Interviewer: The target is PRELI domain containing 2, from Euteleostomi: MVITVDATKLYKYPFERVVDMHLNKYPTPLEEHVRGIKTVEEKTDQISGIIYRRRIATCNNVIPKFLRKIHVLNVNDIYLEEESWLDLKHRIMNIKSRCLTWAQYATLHEVSVFRESALNPNWTEFCQQGSINVTGVGKLNRLFEVFAKSFFSEGVKKSVRIMETILEQRFGRPYS

The starting minibinder is: DELEEEAEELFEELMERSEDSDDDSDEYIDAFIKLLILVAMMSPFEDFRGGGVSREFILEKFKKPIKVFLKLLQ

Backbone model:
């Protein structure tokens, strides 16, 4: 079963500020469960100038302790991988993210784009598509789809509000 | 902490029903575990994208699967 969900958001800040904030926001008190992030690979294409980065985030296992009686759920850390391709000349950044932990049970990955808005060069458009692949759930496929879409939508809304908060704290009021 | 105690009581009830139920309960429990894994994968993943979440919000995310599967095992 493959589930696809989409999200878009307009940040009223210039591309460079939004991208800088995304890449440099961790660790932050606003993200209690992301303990740290490390760049494990970085290279610049000498012709295009595009900067590739691969980063690994170490996150807390958010499963409540009473559920960790189920042994497979009792892991110390959850690892996320983010790959980014930053093109400062064209003001676009492509991102691919995936969860490395529990990959044998489900595949969760996202593709995201930050780009200069066509409406205003001081604004940044964010577009994201999440993909979830879970097998072996039989007639419960519809139940999983409902949960996945609901949780993805709720999470994107919260992540956008955190990003807006950080942007305002660092750079002041949004650009009109 | 009443929210966590409520969720734990519901989970214990679910596990008791699964032990008392017929042969379909194993498939339901396997699906329940996969759903918990999915919720757990999505929550830090959302935080990594830039979302911070409260402990109460996380507990509510995990309570929903428990309630749904309690109904499935009635």
């Amino acid at each position: 079963m493959v589930i696809t969900v989409d999200a878009t958001k307009l940040y009223k800040y210039p591309f460079e500020r939004v991208v800088d904030m995304h890449l440099n926001k961790y660790p932050t008190p606003l993200e209690e469960h992301v303990r740290g992030i490390k760049t494990v690979e970085e290279k610049t294409d000498q012709i295009s100038g595009i900067i590739y980065r691969r980063r690994i985030a170490t996150c807390n296992n958010v499963i409540p302790k009473f559920l960790r009686k189920i042994h497979v759920l009792n892991v110390n850390d959850i690892y996320l991988e983010e790959e980014s391709w930053l093109d400062l000349k064209h003001r676009i950044m492509n991102i691919k993210s995936r969860c490395l932990t529990w990959a044998q049970y489900a595949t969760l990955h996202e593709v995201s784009v930050f780009r200069e808005s066509a409406l205003n060069p001081n604004w940044t458009e964010f577009c994201q598509q999440g993909s979830i692949n879970v097998t072996g759930v039989g007639k419960l496929n519809r139940l999983f789809e409902v949960f996945a879409k609901s949780f993805f939508s709720e999470g994107v809304k919260k992540s956008v509000r955190i990003m807006e908060t950080i942007l305002e704290q660092r750079f002041g009021r949004p650009y009109s | 902490d009443e929210l966590e105690e409520e969720a734990e009581e519901l989970f214990e009830e679910l596990m008791e029903r699964s032990e008392d139920s017929d042969d379909d309960s194993d498939e339901y429990i396997d699906a329940f575990i996969k759903l918990l894994i999915l919720v757990a994968m999505m929550s830090p993943f959302e935080d990594f994208r830039g979302g911070g979440v409260s402990r109460e919000f996380i507990l509510e995310k995990f309570k929903k699967p428990i309630k749904v599967f309690l109904k499935l095992l009635q």

Where do they meet?

Designer: The binder's second helix lies along a largely hydrophobic site formed by target strands and helices, with its first and third helices alongside. These structures and outcomes are computed predictions, with no binding measurements behind them. Edited residues are always the binder's, and the partners they touch are the target's.

Interviewer: Start with Phe45Met. Phe45 rests against Leu80, Ser97, Arg98, Leu108 and Glu110.

Designer: That is predicted to be neutral, so Phe45 stays. Methionine reaches the same partners, suggesting that hydrophobic bulk matters more here than a ring.

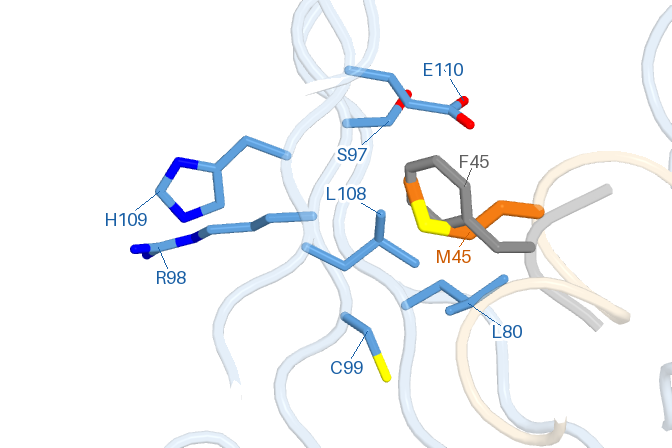
Phe45Met near target Leu80, Leu108 and Glu110, with the old side chain gray, the new orange and target residues blue. In every panel, a dashed line is a polar contact in that particular model; only those that persist from model to model count as bonds in the text.

Interviewer: What about Leu38Lys? The leucine touches Ile132.

Designer: It is predicted to impair binding severely, and the binder has no reliable placement. Burying a charge among hydrophobic residues is the likely cost.

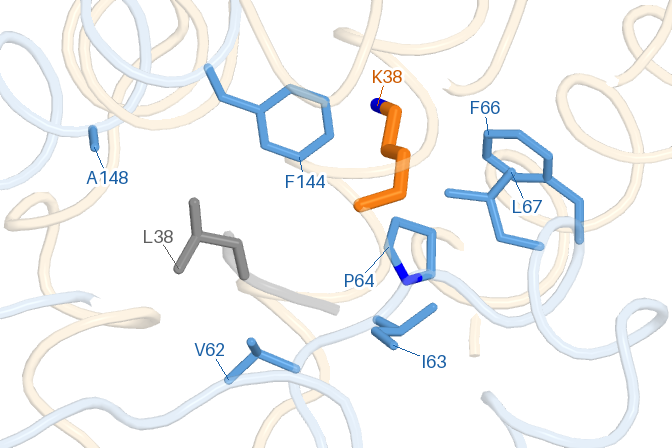
Leu38Lys overlaid on the earlier pose, with target Leu67, Phe144 and Ala148.

Interviewer: And Pro65Arg, where the third helix meets Phe147?

Designer: This is predicted to be deleterious. Arginine still reaches Phe147, but binder Lys64 loses it and binder Ile66 loses Phe66. A long, charged side chain may unsettle this helix.

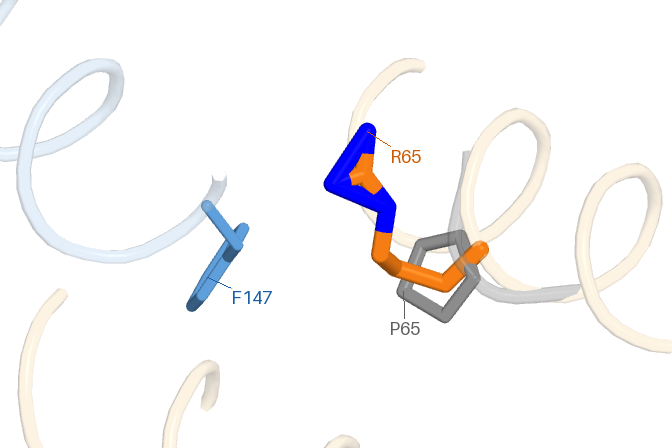
Pro65Arg beside target Phe147.

Interviewer: Next is Phe11Tyr + Phe48Met + Phe62Trp. Phe11 covers Phe66, Leu67 and Ile70; Phe48 sits among Tyr26, Ile37, Ala57, Leu80 and Glu82; Phe62 meets Val62, Ile63, Pro64 and Leu67.

Designer: The set is predicted to be very harmful. Tyr11 keeps its partners, while Met48 loses Glu82 and Trp62 loses Val62. These sites may be sensitive to shape, though no edit can be singled out.

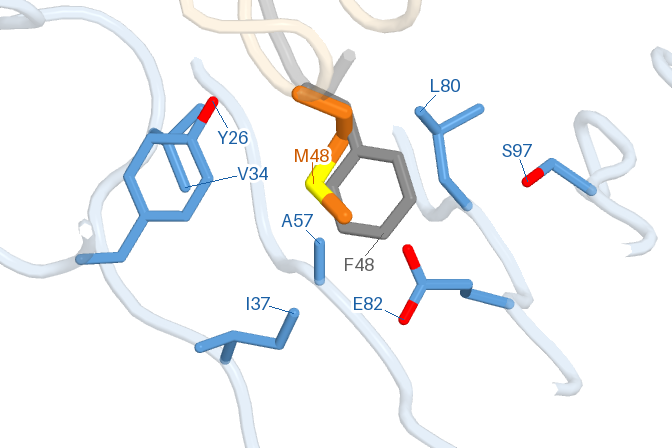
Phe48Met among target Tyr26, Ile37, Leu80 and Glu82.

Interviewer: How does Glu4His + Val39Leu + Gly52Ala fare? Glu4 touches Phe66, Val39 touches Phe151, and Gly52 skims Leu30, Glu31, Lys158 and Ile162.

Designer: It is predicted to impair binding. Leu39 keeps Phe151 and Ala52 meets Glu154, but the pose shifts: the first helix leaves Phe66 for the area around Leu143 and Phe147. That may be a poorer seat.

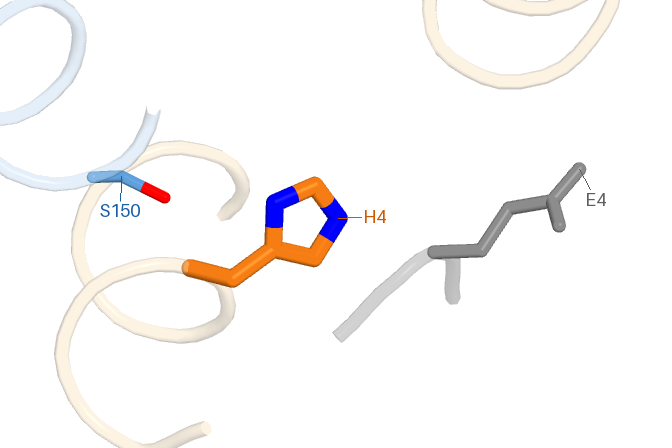
Glu4His near target Ser150, with the old binder overlaid on the new pose.

Interviewer: Consider Gly50Tyr. This loop glycine hydrogen-bonds to Tyr26 through its backbone.

Designer: The edit is predicted to be harmless, but no gain, so it is left out. Tyrosine meets Ser159 and Ile162 while the Tyr26 bond disappears, perhaps an even trade.

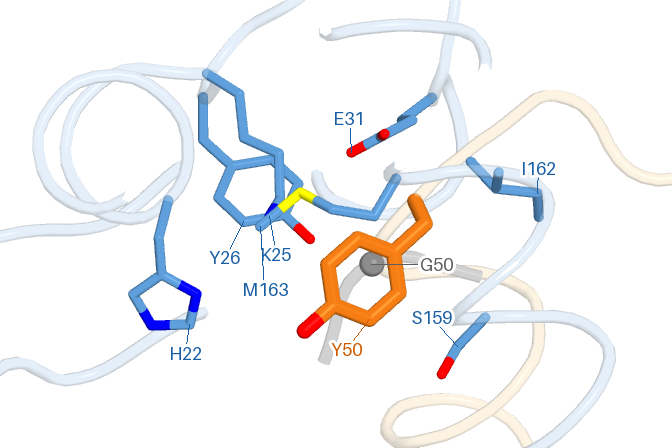
Gly50Tyr with target Tyr26, Ser159 and Ile162.

Interviewer: Then Leu35Met + Ala40Gly + Glu46Gln? Leu35 touches Phe144 and Phe147, Ala40 touches Ile63 and Trp102, and Glu46 lies against Gly155.

Designer: Together they are predicted to improve binding, and this becomes the best design so far. Met35 adds Leu143, Gly40 only grazes its surroundings, and Gln46 stays on Gly155 without a charge. Binder Tyr28 also gains a hydrogen bond to Lys139. Flexible methionine may fit the hydrophobic patch better, but the credit belongs to the group.

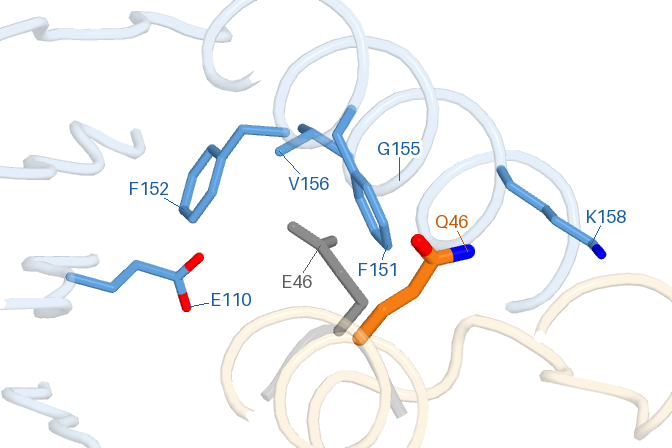
Glu46Gln with target Phe151, Gly155 and Lys158.

Interviewer: On that background, take Ala7Phe + Met41Gln + Gln46Gly. Ala7 touches Phe66, Gln46 touches Gly155, and Met41 nestles among Cys99, Trp102, Ala106 and Leu108.

Designer: This step is predicted to be strongly deleterious. Phe7 adds Leu67, and Gly46 leaves Gly155. Gln41 hydrogen-bonds to the target backbone but loses Leu108. Those bonds may not repay burying a polar group, although the other edits could also be responsible.

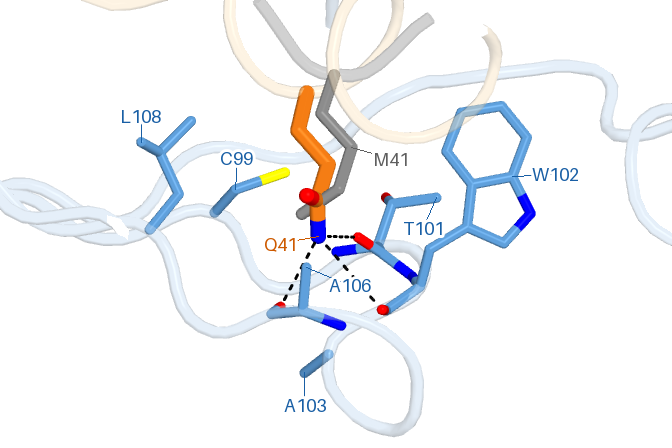
Met41Gln among target Cys99, Trp102, Ala106 and Leu108.

Interviewer: What of Tyr28Met + Leu36Phe + Phe57Trp? Tyr28 bonds to Lys139 and touches Leu140, Leu36 meets Leu67 and Leu73, and Phe57 meets Phe151.

Designer: They are predicted to impair binding greatly. Met28 loses the hydrogen bond, and the first helix gives up contacts with Phe66. Phe36 and Trp57 keep their partners, but their added bulk may displace the binder.

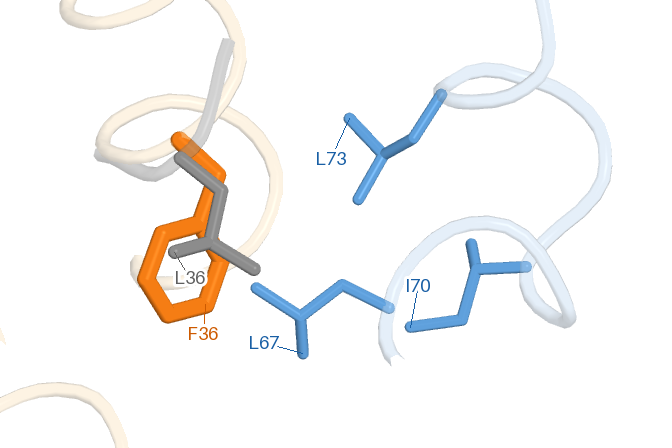
Leu36Phe beside target Leu67, Ile70 and Leu73.

Interviewer: And Phe11Leu + Lys34Pro + Leu72Ile? Phe11 covers the Phe66 patch, Lys34 touches Phe144 and bonds to the backbone of Thr135 and Gly136, and Leu72 brushes Leu140 and Leu143.

Designer: That is predicted to be highly harmful, leaving the binding arrangement uncertain. Proline is a plausible culprit, since it cannot make lysine's side-chain bonds and can break a helix, but it is not tested alone.

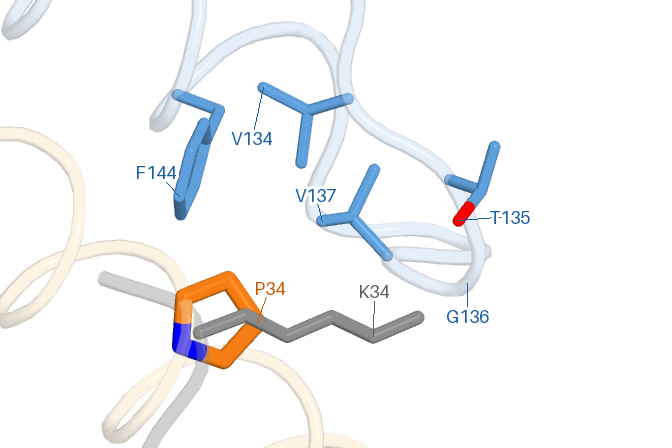
Lys34Pro near target Thr135, Gly136 and Phe144.

Interviewer: What does Gln46Tyr do at the contact with Gly155?

Designer: It is predicted to be neutral, and glutamine stays. Tyrosine also lies against Gly155, so there seems to be room for a ring but little reward.

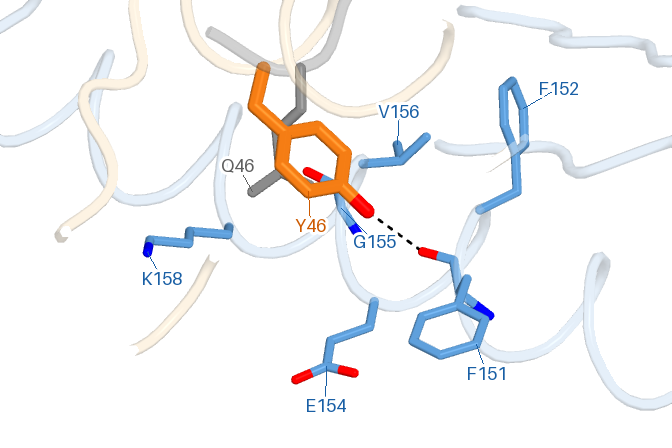
Gln46Tyr with target Phe151, Gly155 and Lys158.

Interviewer: Now Glu8Met + Leu36Val + Phe45Pro. Glu8 touches Phe66, Leu36 touches Leu67 and Leu73, and Phe45 occupies the pocket by Leu80 and Leu108.

Designer: The combination is predicted to impair binding sharply. Met8 keeps Phe66 and Val36 adds Ile63, but Pro45 sits by Tyr26, Glu31 and Val34 instead of in the pocket. Vacating a space that methionine could fill may explain much of the loss.

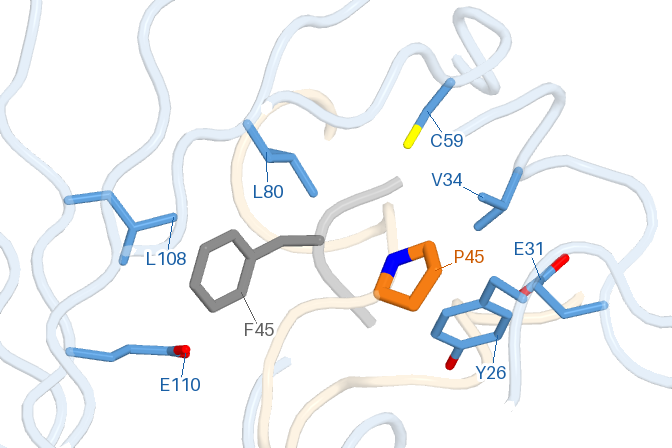
Phe45Pro with target Tyr26, Val34, Leu80 and Leu108.

Interviewer: And Leu36Ile alone, at that same contact with Leu67 and Leu73?

Designer: It is predicted to be harmless, with no advantage, so leucine remains. Isoleucine keeps both partners and adds Ile63, while binder Phe48 loses Tyr26. A similarly sized aliphatic side chain appears to serve equally well.

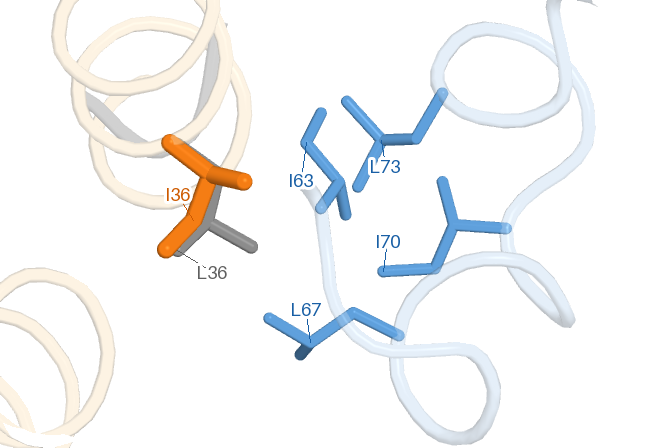
Leu36Ile among target Ile63, Leu67 and Leu73.

Interviewer: How about Pro65Val? The proline still faces Phe147.

Designer: This is predicted to be beneficial, making it the best design so far. Valine keeps Phe147, and the contacts change too little to explain the gain. It may steady the helix by restoring a backbone NH while remaining compact and nonpolar, unlike arginine.

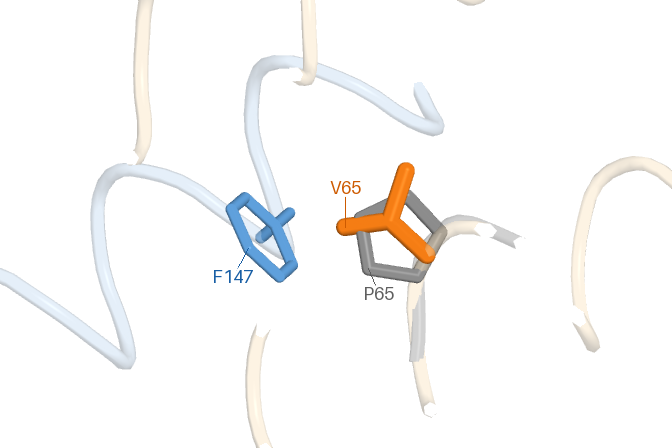
Pro65Val beside target Phe147.

Interviewer: From there, Gly40Ala + Gln46Glu + Asp47Ala? Gly40 grazes Ile63 and Trp102, Gln46 now bonds to the backbone of Gly155, and Asp47 bonds to the backbone of Glu32 and His33.

Designer: That is predicted to be harmful. Ala40 regains closer contact with Ile63 and Trp102, but those hydrogen bonds disappear, and Ala47 bonds through its backbone to Tyr26 instead. The lost bonds may matter, though two reversions and a new edit are mixed together.

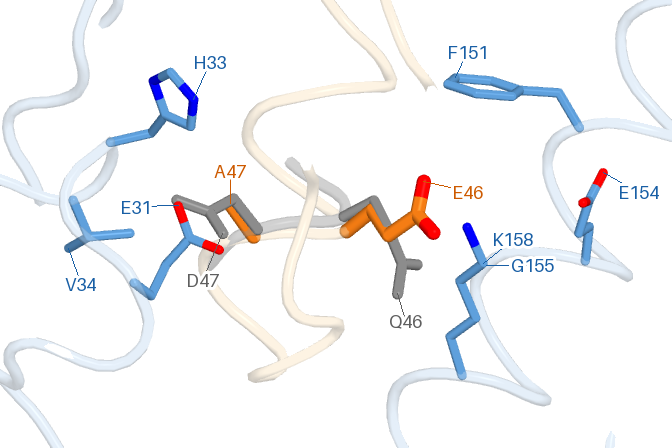
Asp47Ala and Gln46Glu with target Glu31, His33 and Gly155.

Interviewer: And Val68Ile, where valine touches Leu143?

Designer: It is predicted to be neutral and is not kept. Isoleucine meets the same leucine, so its extra carbon seems to add little.

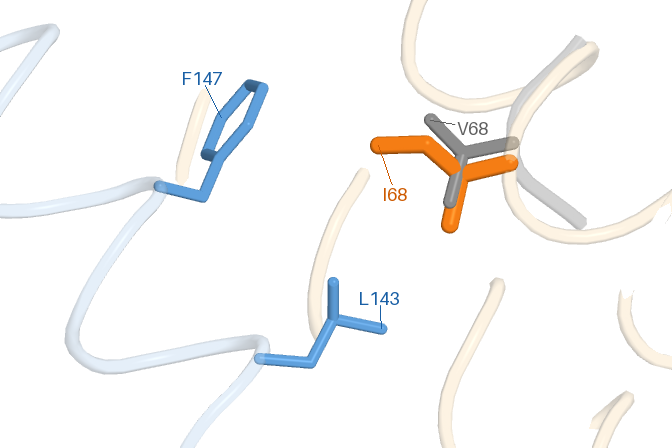
Val68Ile near target Leu143 and Phe147.

Interviewer: Which design comes out best overall?

Designer: The one carrying Leu35Met + Ala40Gly + Glu46Gln + Pro65Val. It is predicted to bind far better than the start, with a confidently modelled interface. Its sequence is: DELEEEAEELFEELMERSEDSDDDSDEYIDAFIKMLILVGMMSPFQDFRGGGVSREFILEKFKKVIKVFLKLLQ

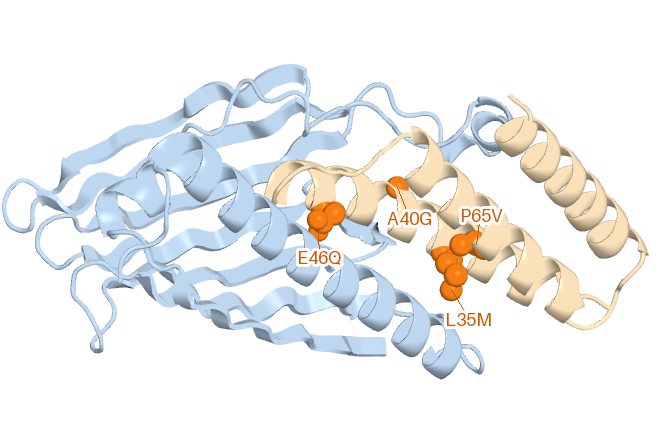
The final complex, with the target pale blue, the binder pale orange and the changed side chains as orange spheres.

Interviewer: So what does this target want from a binder?

Designer: The predictions favor a hydrophobic second helix: Met35 against target Phe144 and Phe147, leucine or isoleucine at 36, nonpolar Leu38 and Met41, and phenylalanine or methionine at 45. Binder Phe11 and Phe62 cover the patch around target Leu67, and Phe48 fills the space by target Tyr26. Position 65 favors compact, nonpolar valine against target Phe147.

Around that core, the binder's Lys34, Gln46 and Asp47 bond to the target backbone, though tyrosine also serves at 46. Gly40 is supported only as part of a group.

The predictions argue against a positive charge at 38 or 65. Less certainly, because these came in combinations, they discourage proline at 34 or 45, a polar residue at 41, and larger rings at 36, 57 or 62.